The site on this Chryseobacterium target, a secretion system C-terminal sorting domain-containing protein, posed a problem of mixed chemistry. Its strands and loops set greasy leucine, valine and isoleucine side chains among glutamates and lysines, so a binder had to cover nonpolar surface while accommodating charges of both signs.

Target sequence: MSLPNPTIDILNIKTDSKINSVSVVDLTGRKVNVRLDSDKVDVRSLPAGTYLINVETKDGISTEKFIKK

The starting binder was a 124-residue nanobody: QVQLQESGGGLVQAGGSLRLSCATSTHGGTIILLAWFRQAPGKEREFVAVLMVSLRETDYANSVKNRFTISRDNAKNTVYLQMNSLKPEDTAVYYCAALVYTRGPSGSSLDNNWGQGTQVTVSS

The two are predicted to dock like this:
Amino acid sequence: MSLPNPTIDILNIKTDSKINSVSVVDLTGRKVNVRLDSDKVDVRSLPAGTYLINVETKDGISTEKFIKK
Amino acid sequence: QVQLQESGGGLVQAGGSLRLSCATSTHGGTIILLAWFRQAPGKEREFVAVLMVSLRETDYANSVKNRFTISRDNAKNTVYLQMNSLKPEDTAVYYCAALVYTRGPSGSSLDNNWGQGTQVTVSS
Repeated sequence: MSLPNPTIDILNIKTDSKINSVSVVDLTGRKVNVRLDSDKVDVRSLPAGTYLINVETKDGISTEKFIKK
Repeated sequence: QVQLQESGGGLVQAGGSLRLSCATSTHGGTIILLAWFRQAPGKEREFVAVLMVSLRETDYANSVKNRFTISRDNAKNTVYLQMNSLKPEDTAVYYCAALVYTRGPSGSSLDNNWGQGTQVTVSS
């Protein structure tokens, strides 16, 4: 499964568990600042590129790839 | 805590092949990314290849695409860089790196960890 190929400003995270935190990195491992509001992550500030979003819940960490346009 | 130890560097003729290894050991963390970087004399450290661990996806710098392959043996906790069709411009110290997620009493962190490097020299 992969996220849609978004050029949008907001990512919607689909999970059954409460989201404790998110962290976003580029493919070289550099962290980038994003804001989490409930199940939405604001990615407006990110340069175009490929990123990983890491979502922490009580059950651990899940990682997905997304593309910012 | 992650410990990374590279091996497999050496002298090789142009057109030859070499496989680098990086033994990984973790203590209580989750590896998010495994990567190889390199640094030639007088140059900045540059990205070579990355393995997105949970996704089992890879990506490469344009200068090494179709010549280098990153892979991992989970049973041996070892990441590899297979380098084919080597050129003198591939001469560098090669570093293994890991991005590790850790959950602790004072919160979670993502930290980059680096090995000590292994020298690769490609003669013409």

All structures and outcomes here were computed rather than measured, and real binding may differ. Numbering runs sequentially along each chain, not by an antibody scheme. A script chose the substitutions, and each mutant was made from and compared with the baseline, the best design so far.

The first mutant combined p.Glu57Leu and p.Leu110Phe, and its predicted binding outlook was strongly negative. In the binder, Glu57 of CDR2 had formed a salt bridge with target Lys65, while Leu110 of CDR3 lay against target Lys31 and shared a backbone hydrogen bond with it. The mutant could not be placed reliably, and neither substitution could be blamed alone.

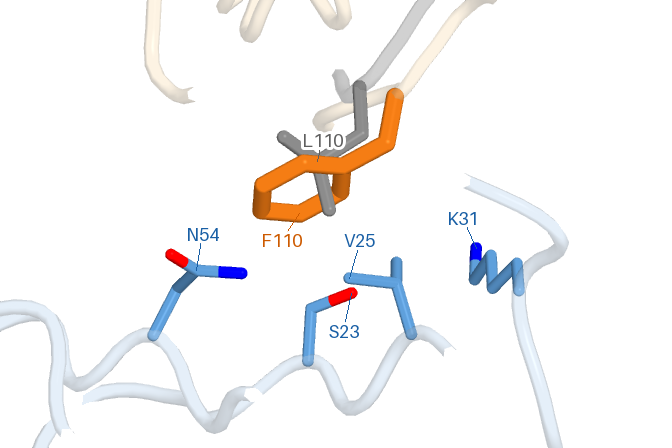
The p.Leu110Phe substitution, old side chain gray and new orange, with target Ser23, Val25, Lys31 and Asn54 in blue. Only one of the repeated predictions is pictured each time, with dashes for its possible hydrogen bonds; only those that persist from model to model count as bonds in the text.

Predicted affinity after p.Ser108Lys stood far below that of the baseline. This CDR3 serine had hydrogen-bonded to target Glu56. Lysine might seem a natural partner for glutamate, but no dependable pose emerged, perhaps because it was too long to replace a closely placed hydroxyl.

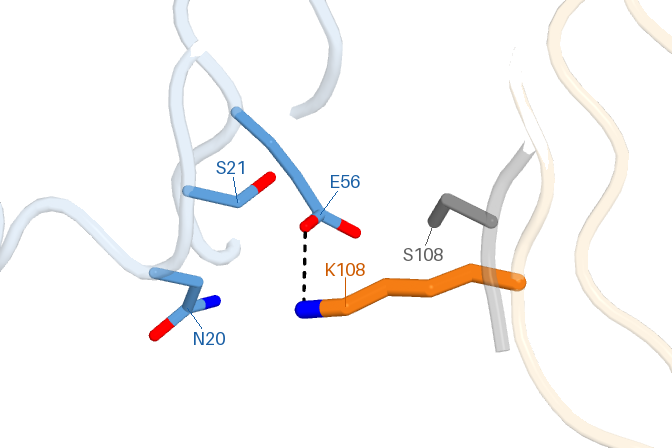
The p.Ser108Lys substitution with target Asn20, Ser21 and Glu56.

The model suggested that p.Tyr101Met left affinity lower than before. The CDR3 tyrosine had rested against target Glu56 and Ile61 and hydrogen-bonded to Glu56. Methionine kept Ile61 and reached target Asn54 but gave up Glu56, which a broad ring probably covered better. Elsewhere, binder Leu33 gained target Leu27, while binder Phe47 lost target Thr28.

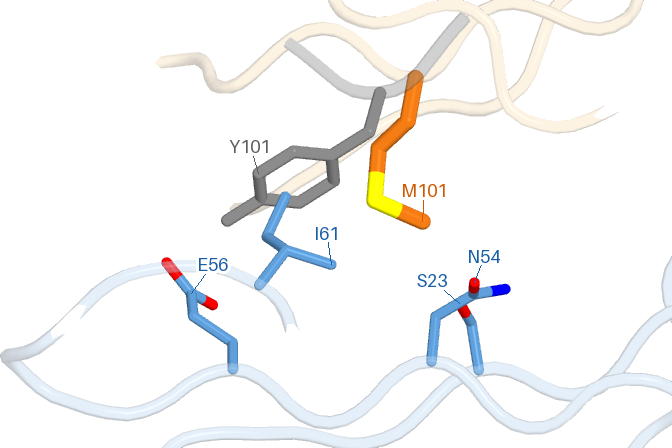
The p.Tyr101Met substitution with target Ser23, Asn54, Glu56 and Ile61.

With p.Ile32Ala and p.Glu57Gly installed, the nanobody was predicted to be a far inferior binder. Its CDR1 Ile32 had only grazed target Leu52, Asn54, Ile61 and Thr63, while glycine removed the carboxylate that paired with target Lys65. Either loss could have explained the lack of a credible pose.

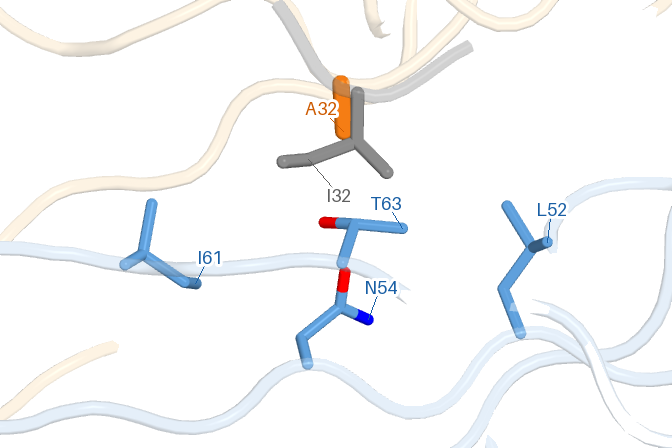
The p.Ile32Ala substitution, overlaid on the earlier pose, with target Leu52, Asn54, Ile61 and Thr63.

Once p.Leu55Glu was in the sequence, computed affinity was much lower. The CDR2 leucine had leaned on target Glu64 and Lys65, whose charged tips sit on nonpolar stems. A carboxylate there may have been repelled by Glu64, although the mutant's placement was too uncertain to tell.

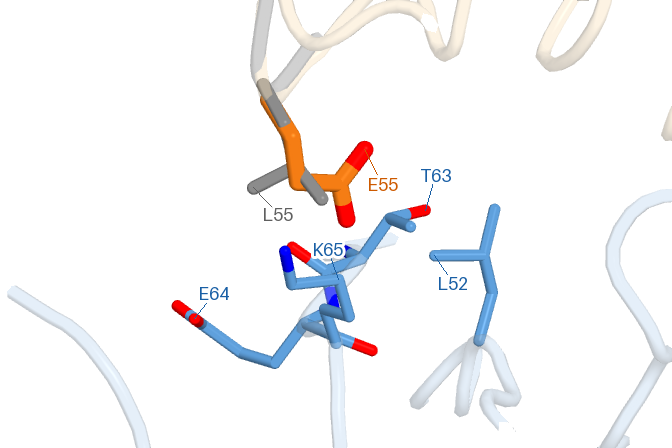
The p.Leu55Glu substitution, overlaid on the earlier pose, with target Leu52, Thr63, Glu64 and Lys65.

For p.Ile32Gly, the modelled binding outlook was decidedly negative. No reliable complex emerged, which the isoleucine's faint target contacts did not explain. Glycine has no side chain and frees the backbone, so it may have loosened CDR1.

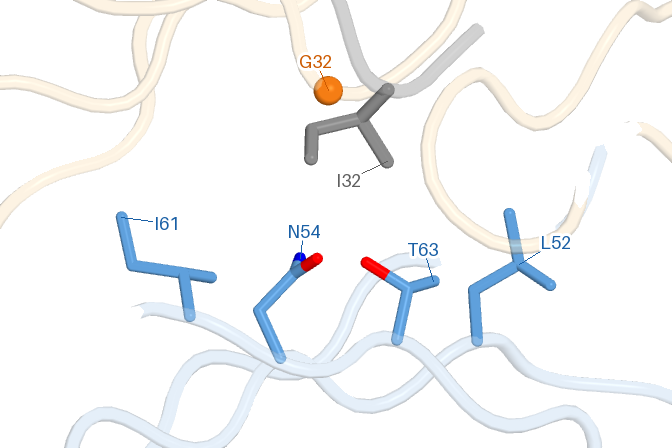
The p.Ile32Gly substitution with target Leu52, Asn54, Ile61 and Thr63.

Expected affinity after p.Ser54Ala and p.Asn112Leu stood above that of the baseline. In CDR2, Ser54 had brushed target Thr63, and alanine made no consistent contact. In CDR3, Asn112 had hydrogen-bonded to the backbone of target Gly29, whereas leucine only skimmed target Thr28 and Gly29. These contacts did not explain the gain, and neither substitution could take sole credit. Both entered the baseline.

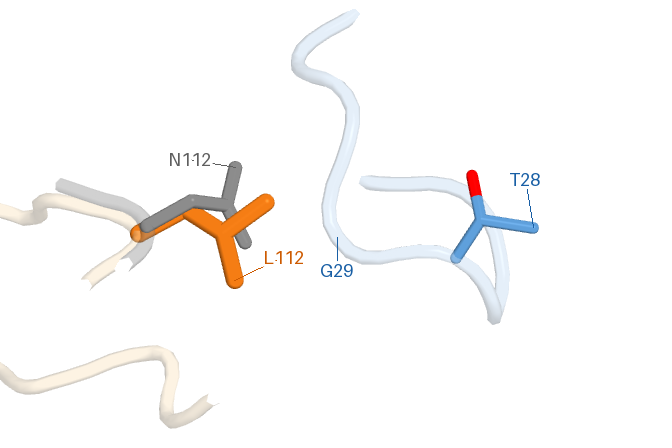
The p.Asn112Leu substitution with target Thr28 and Gly29.

The model suggested that p.Leu33Ile with p.Leu55Arg left affinity far lower than before. Binder Leu33, in CDR1, had touched target Leu52, and binder Leu55 had touched target Lys65. Branching near the backbone might have disturbed CDR1, or arginine might have repelled the lysine, but the pair gave no trustworthy pose to examine.

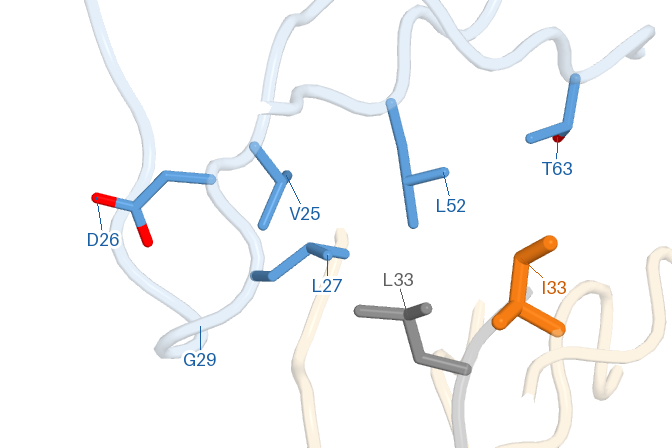
The p.Leu33Ile substitution with target Val25, Asp26, Leu27, Gly29, Leu52 and Thr63.

With p.Leu55Val installed, the nanobody was expected to be an inferior binder. Valine met target Glu64 instead of Lys65. Binder Met52 and Glu57 gained packing against that lysine, and binder Val50 against target Leu27, yet this apparently did not make up for leucine's longer reach.

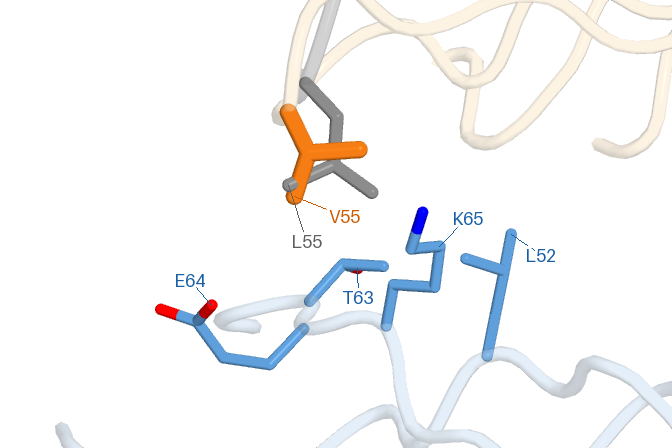
The p.Leu55Val substitution with target Leu52, Thr63, Glu64 and Lys65.

Once p.Leu110Met was in the sequence, predicted affinity was higher. The backbone hydrogen bond to target Lys31 survived, while the side chain shifted from that lysine to target Ser23 and Asn54. Unbranched, flexible methionine probably reached these strand residues more easily. Binder Val50 also settled against target Leu27, and binder Arg103 against target Glu56. This mutant became the baseline.

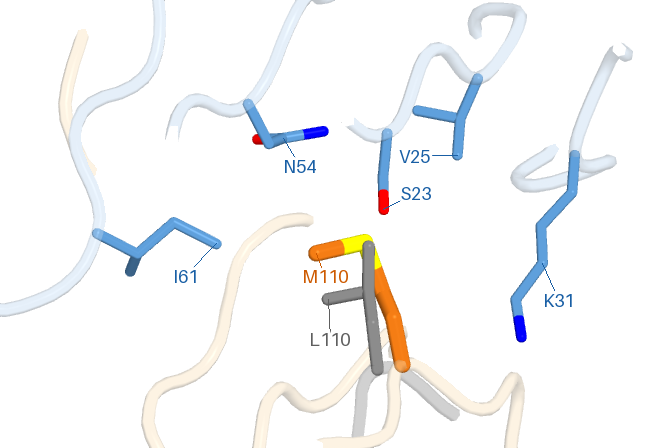
The p.Leu110Met substitution with target Ser23, Val25, Lys31, Asn54 and Ile61.

For p.Ser108Leu with p.Leu112Val, the computed binding outlook was strongly negative. Leucine could not reproduce the serine's hydrogen bond to target Glu56, and valine shortened a side chain that by now rested on target Gly29. The pose was unresolved, and the two effects could not be separated.

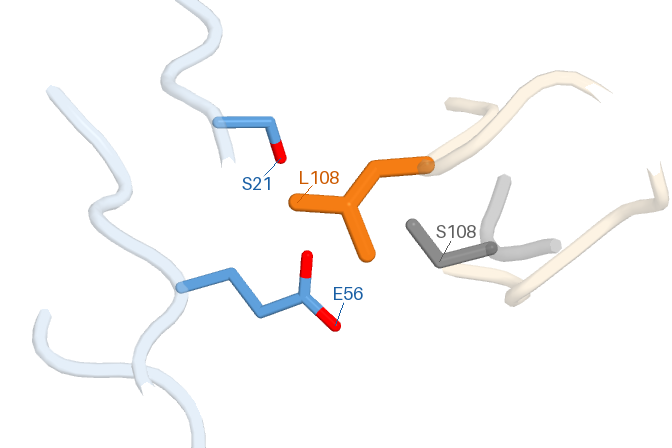
The p.Ser108Leu substitution with target Ser21 and Glu56.

Modelled affinity after p.Ile32Ala, this time alone, stood far below that of the baseline. Trimming the isoleucine was enough to leave no convincing pose, even with binder Glu57 retained. Since it hardly met the target, its bulk may instead have supported the binder's own loops.

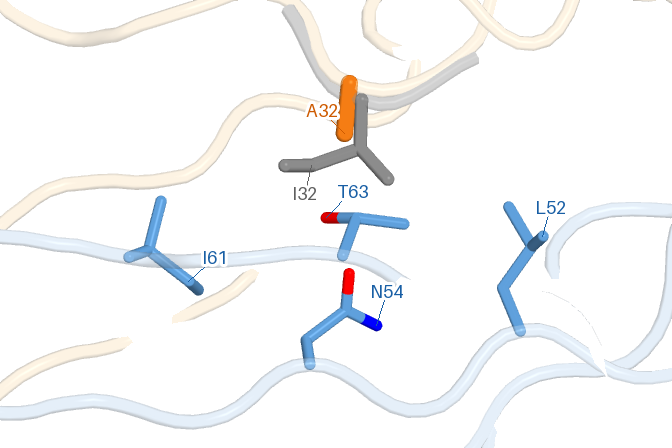
The p.Ile32Ala substitution, superimposed on the earlier pose, with target Leu52, Asn54, Ile61 and Thr63.

The model suggested that p.Leu112Pro left affinity much lower than before. Proline lost the leucine's contact with target Gly29. Although binder Leu55 gained target Glu64, binder Phe47 lost target Thr28, and binder Arg103 lost its hydrogen bond to the backbone of target Thr57. Proline's constrained backbone plausibly reshaped CDR3.

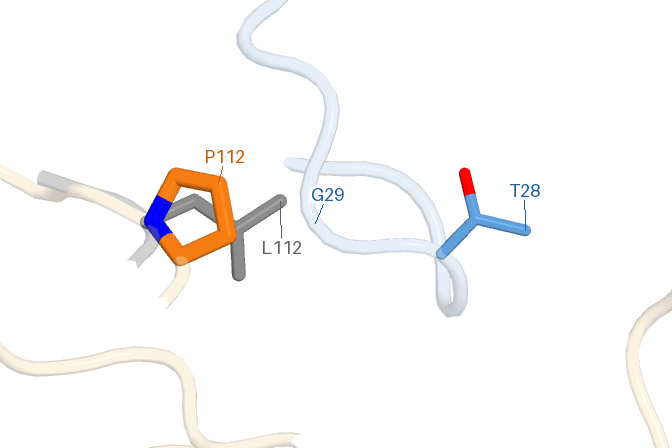
The p.Leu112Pro substitution with target Thr28 and Gly29.

With p.Asp59Leu installed, the nanobody was predicted to be a much poorer binder. The CDR2 aspartate had lain against target Leu27, so a nonpolar replacement looked chemically reasonable. That contact did not explain why no secure pose emerged; perhaps the aspartate also served a polar role within the binder.

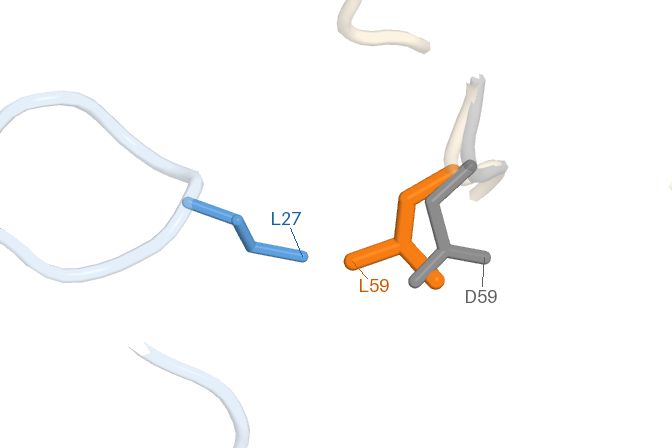
The p.Asp59Leu substitution, overlaid on the earlier pose, with target Leu27.

Once p.Met52Arg was in the sequence, expected affinity was far lower. This CDR2 methionine had spanned target Leu27 and Leu52. The mutant had no well-defined placement, consistent with the cost of stripping water from a charge to bury it between leucines.

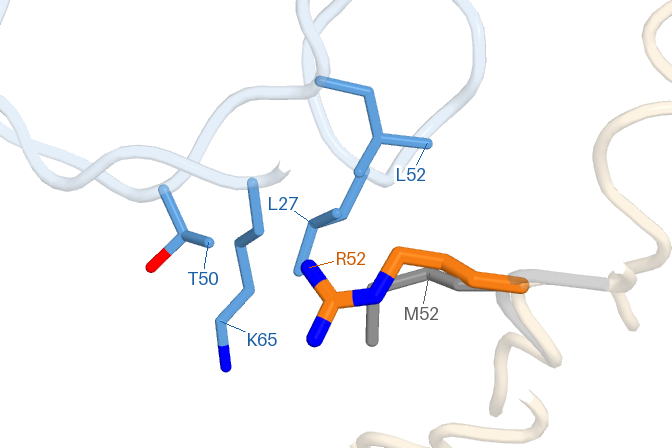
The p.Met52Arg substitution with target Leu27, Thr50, Leu52 and Lys65.

For p.Ile32His, the predicted binding outlook was sharply negative. Histidine offered bulk where isoleucine had skimmed the target's strands, yet it gave no firmer pose than alanine or glycine. The position seemed to need isoleucine's shape or nonpolar character as well as its size.

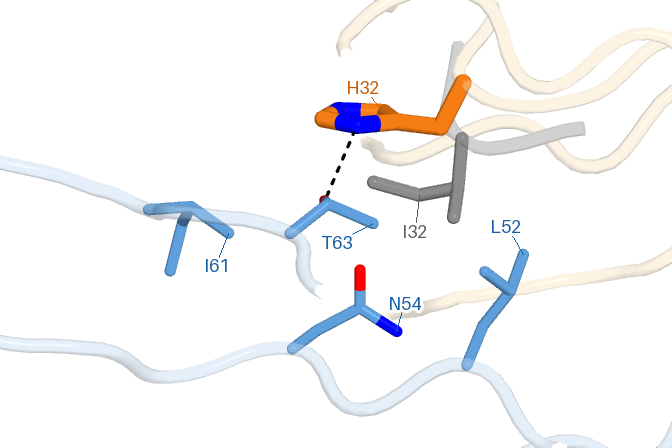
The p.Ile32His substitution with target Leu52, Asn54, Ile61 and Thr63.

Computed affinity after p.Tyr101Arg stood far below that of the baseline. Arginine could in principle have paired with target Glu56, but no reliable complex appeared. Binder Arg103 already engaged that glutamate, so another positive charge was probably a poor exchange for a ring that also covered target Ile61.

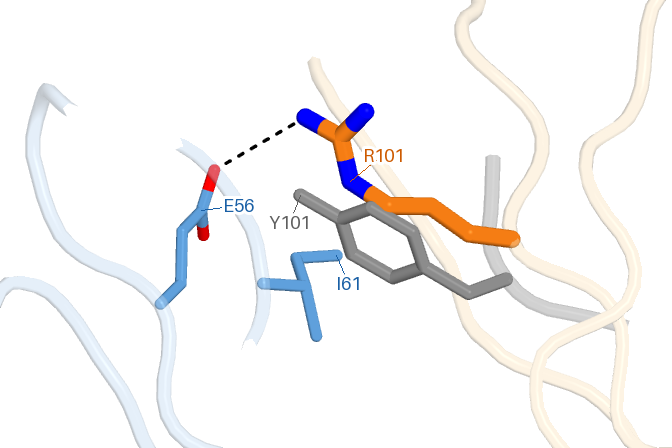
The p.Tyr101Arg substitution with target Glu56 and Ile61.

The model suggested that p.Tyr101Trp left affinity higher than before. Tryptophan gave up the hydrogen bond to target Glu56 but still lay across Glu56 and Ile61, and extended to target Gly60. Binder Thr30 also gained target Ile61, and binder Met110 gained packing against target Lys31. Taken with the methionine and arginine mutants, this implied that aromatic surface mattered more here than the hydroxyl. The substitution was kept.

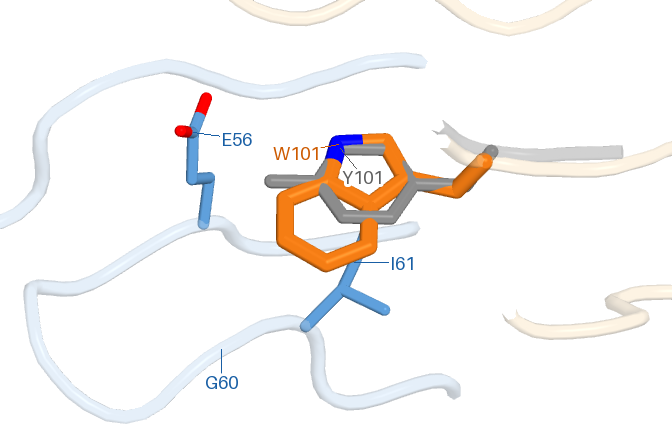
The p.Tyr101Trp substitution with target Glu56, Gly60 and Ile61.

The best design overall carried p.Ser54Ala, p.Tyr101Trp, p.Leu110Met and p.Asn112Leu. It had a confidently modelled interface and was predicted to bind far better than the starting nanobody.

Its sequence was: QVQLQESGGGLVQAGGSLRLSCATSTHGGTIILLAWFRQAPGKEREFVAVLMVALRETDYANSVKNRFTISRDNAKNTVYLQMNSLKPEDTAVYYCAALVWTRGPSGSSMDLNWGQGTQVTVSS

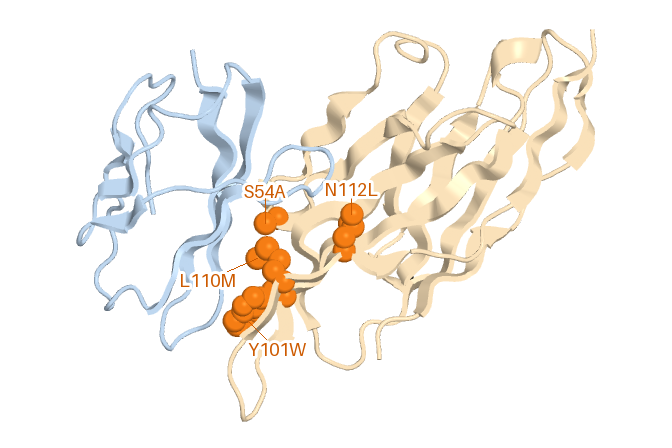
The whole final complex, target pale blue and binder pale orange, with side chains that differ from the start as orange spheres.

The predictions favored a binder with a large aromatic ring at position 101, over target Glu56, Gly60 and Ile61, and a flexible nonpolar chain at 110, reaching target Ser23, Lys31 and Asn54. They also favored keeping binder Met52 on the target's leucines, binder Leu55 beside target Glu64 and Lys65, and the small hydroxyl of binder Ser108 at target Glu56. The binder's Ala54 and Leu112 were favored as a pair.

Salt bridges from binder Glu57 to target Lys65 and from binder Arg103 to target Glu56 remained in the best design, as did binder Phe37 and Phe47 on target Thr28 and binder Leu99 on target Val25, though none of these was tested alone. The predictions disfavored new charges at binder positions 52, 55, 101 and 108, a shorter chain at 55, proline at 112, and every replacement tried for binder Ile32 or Asp59, however modest their contacts looked.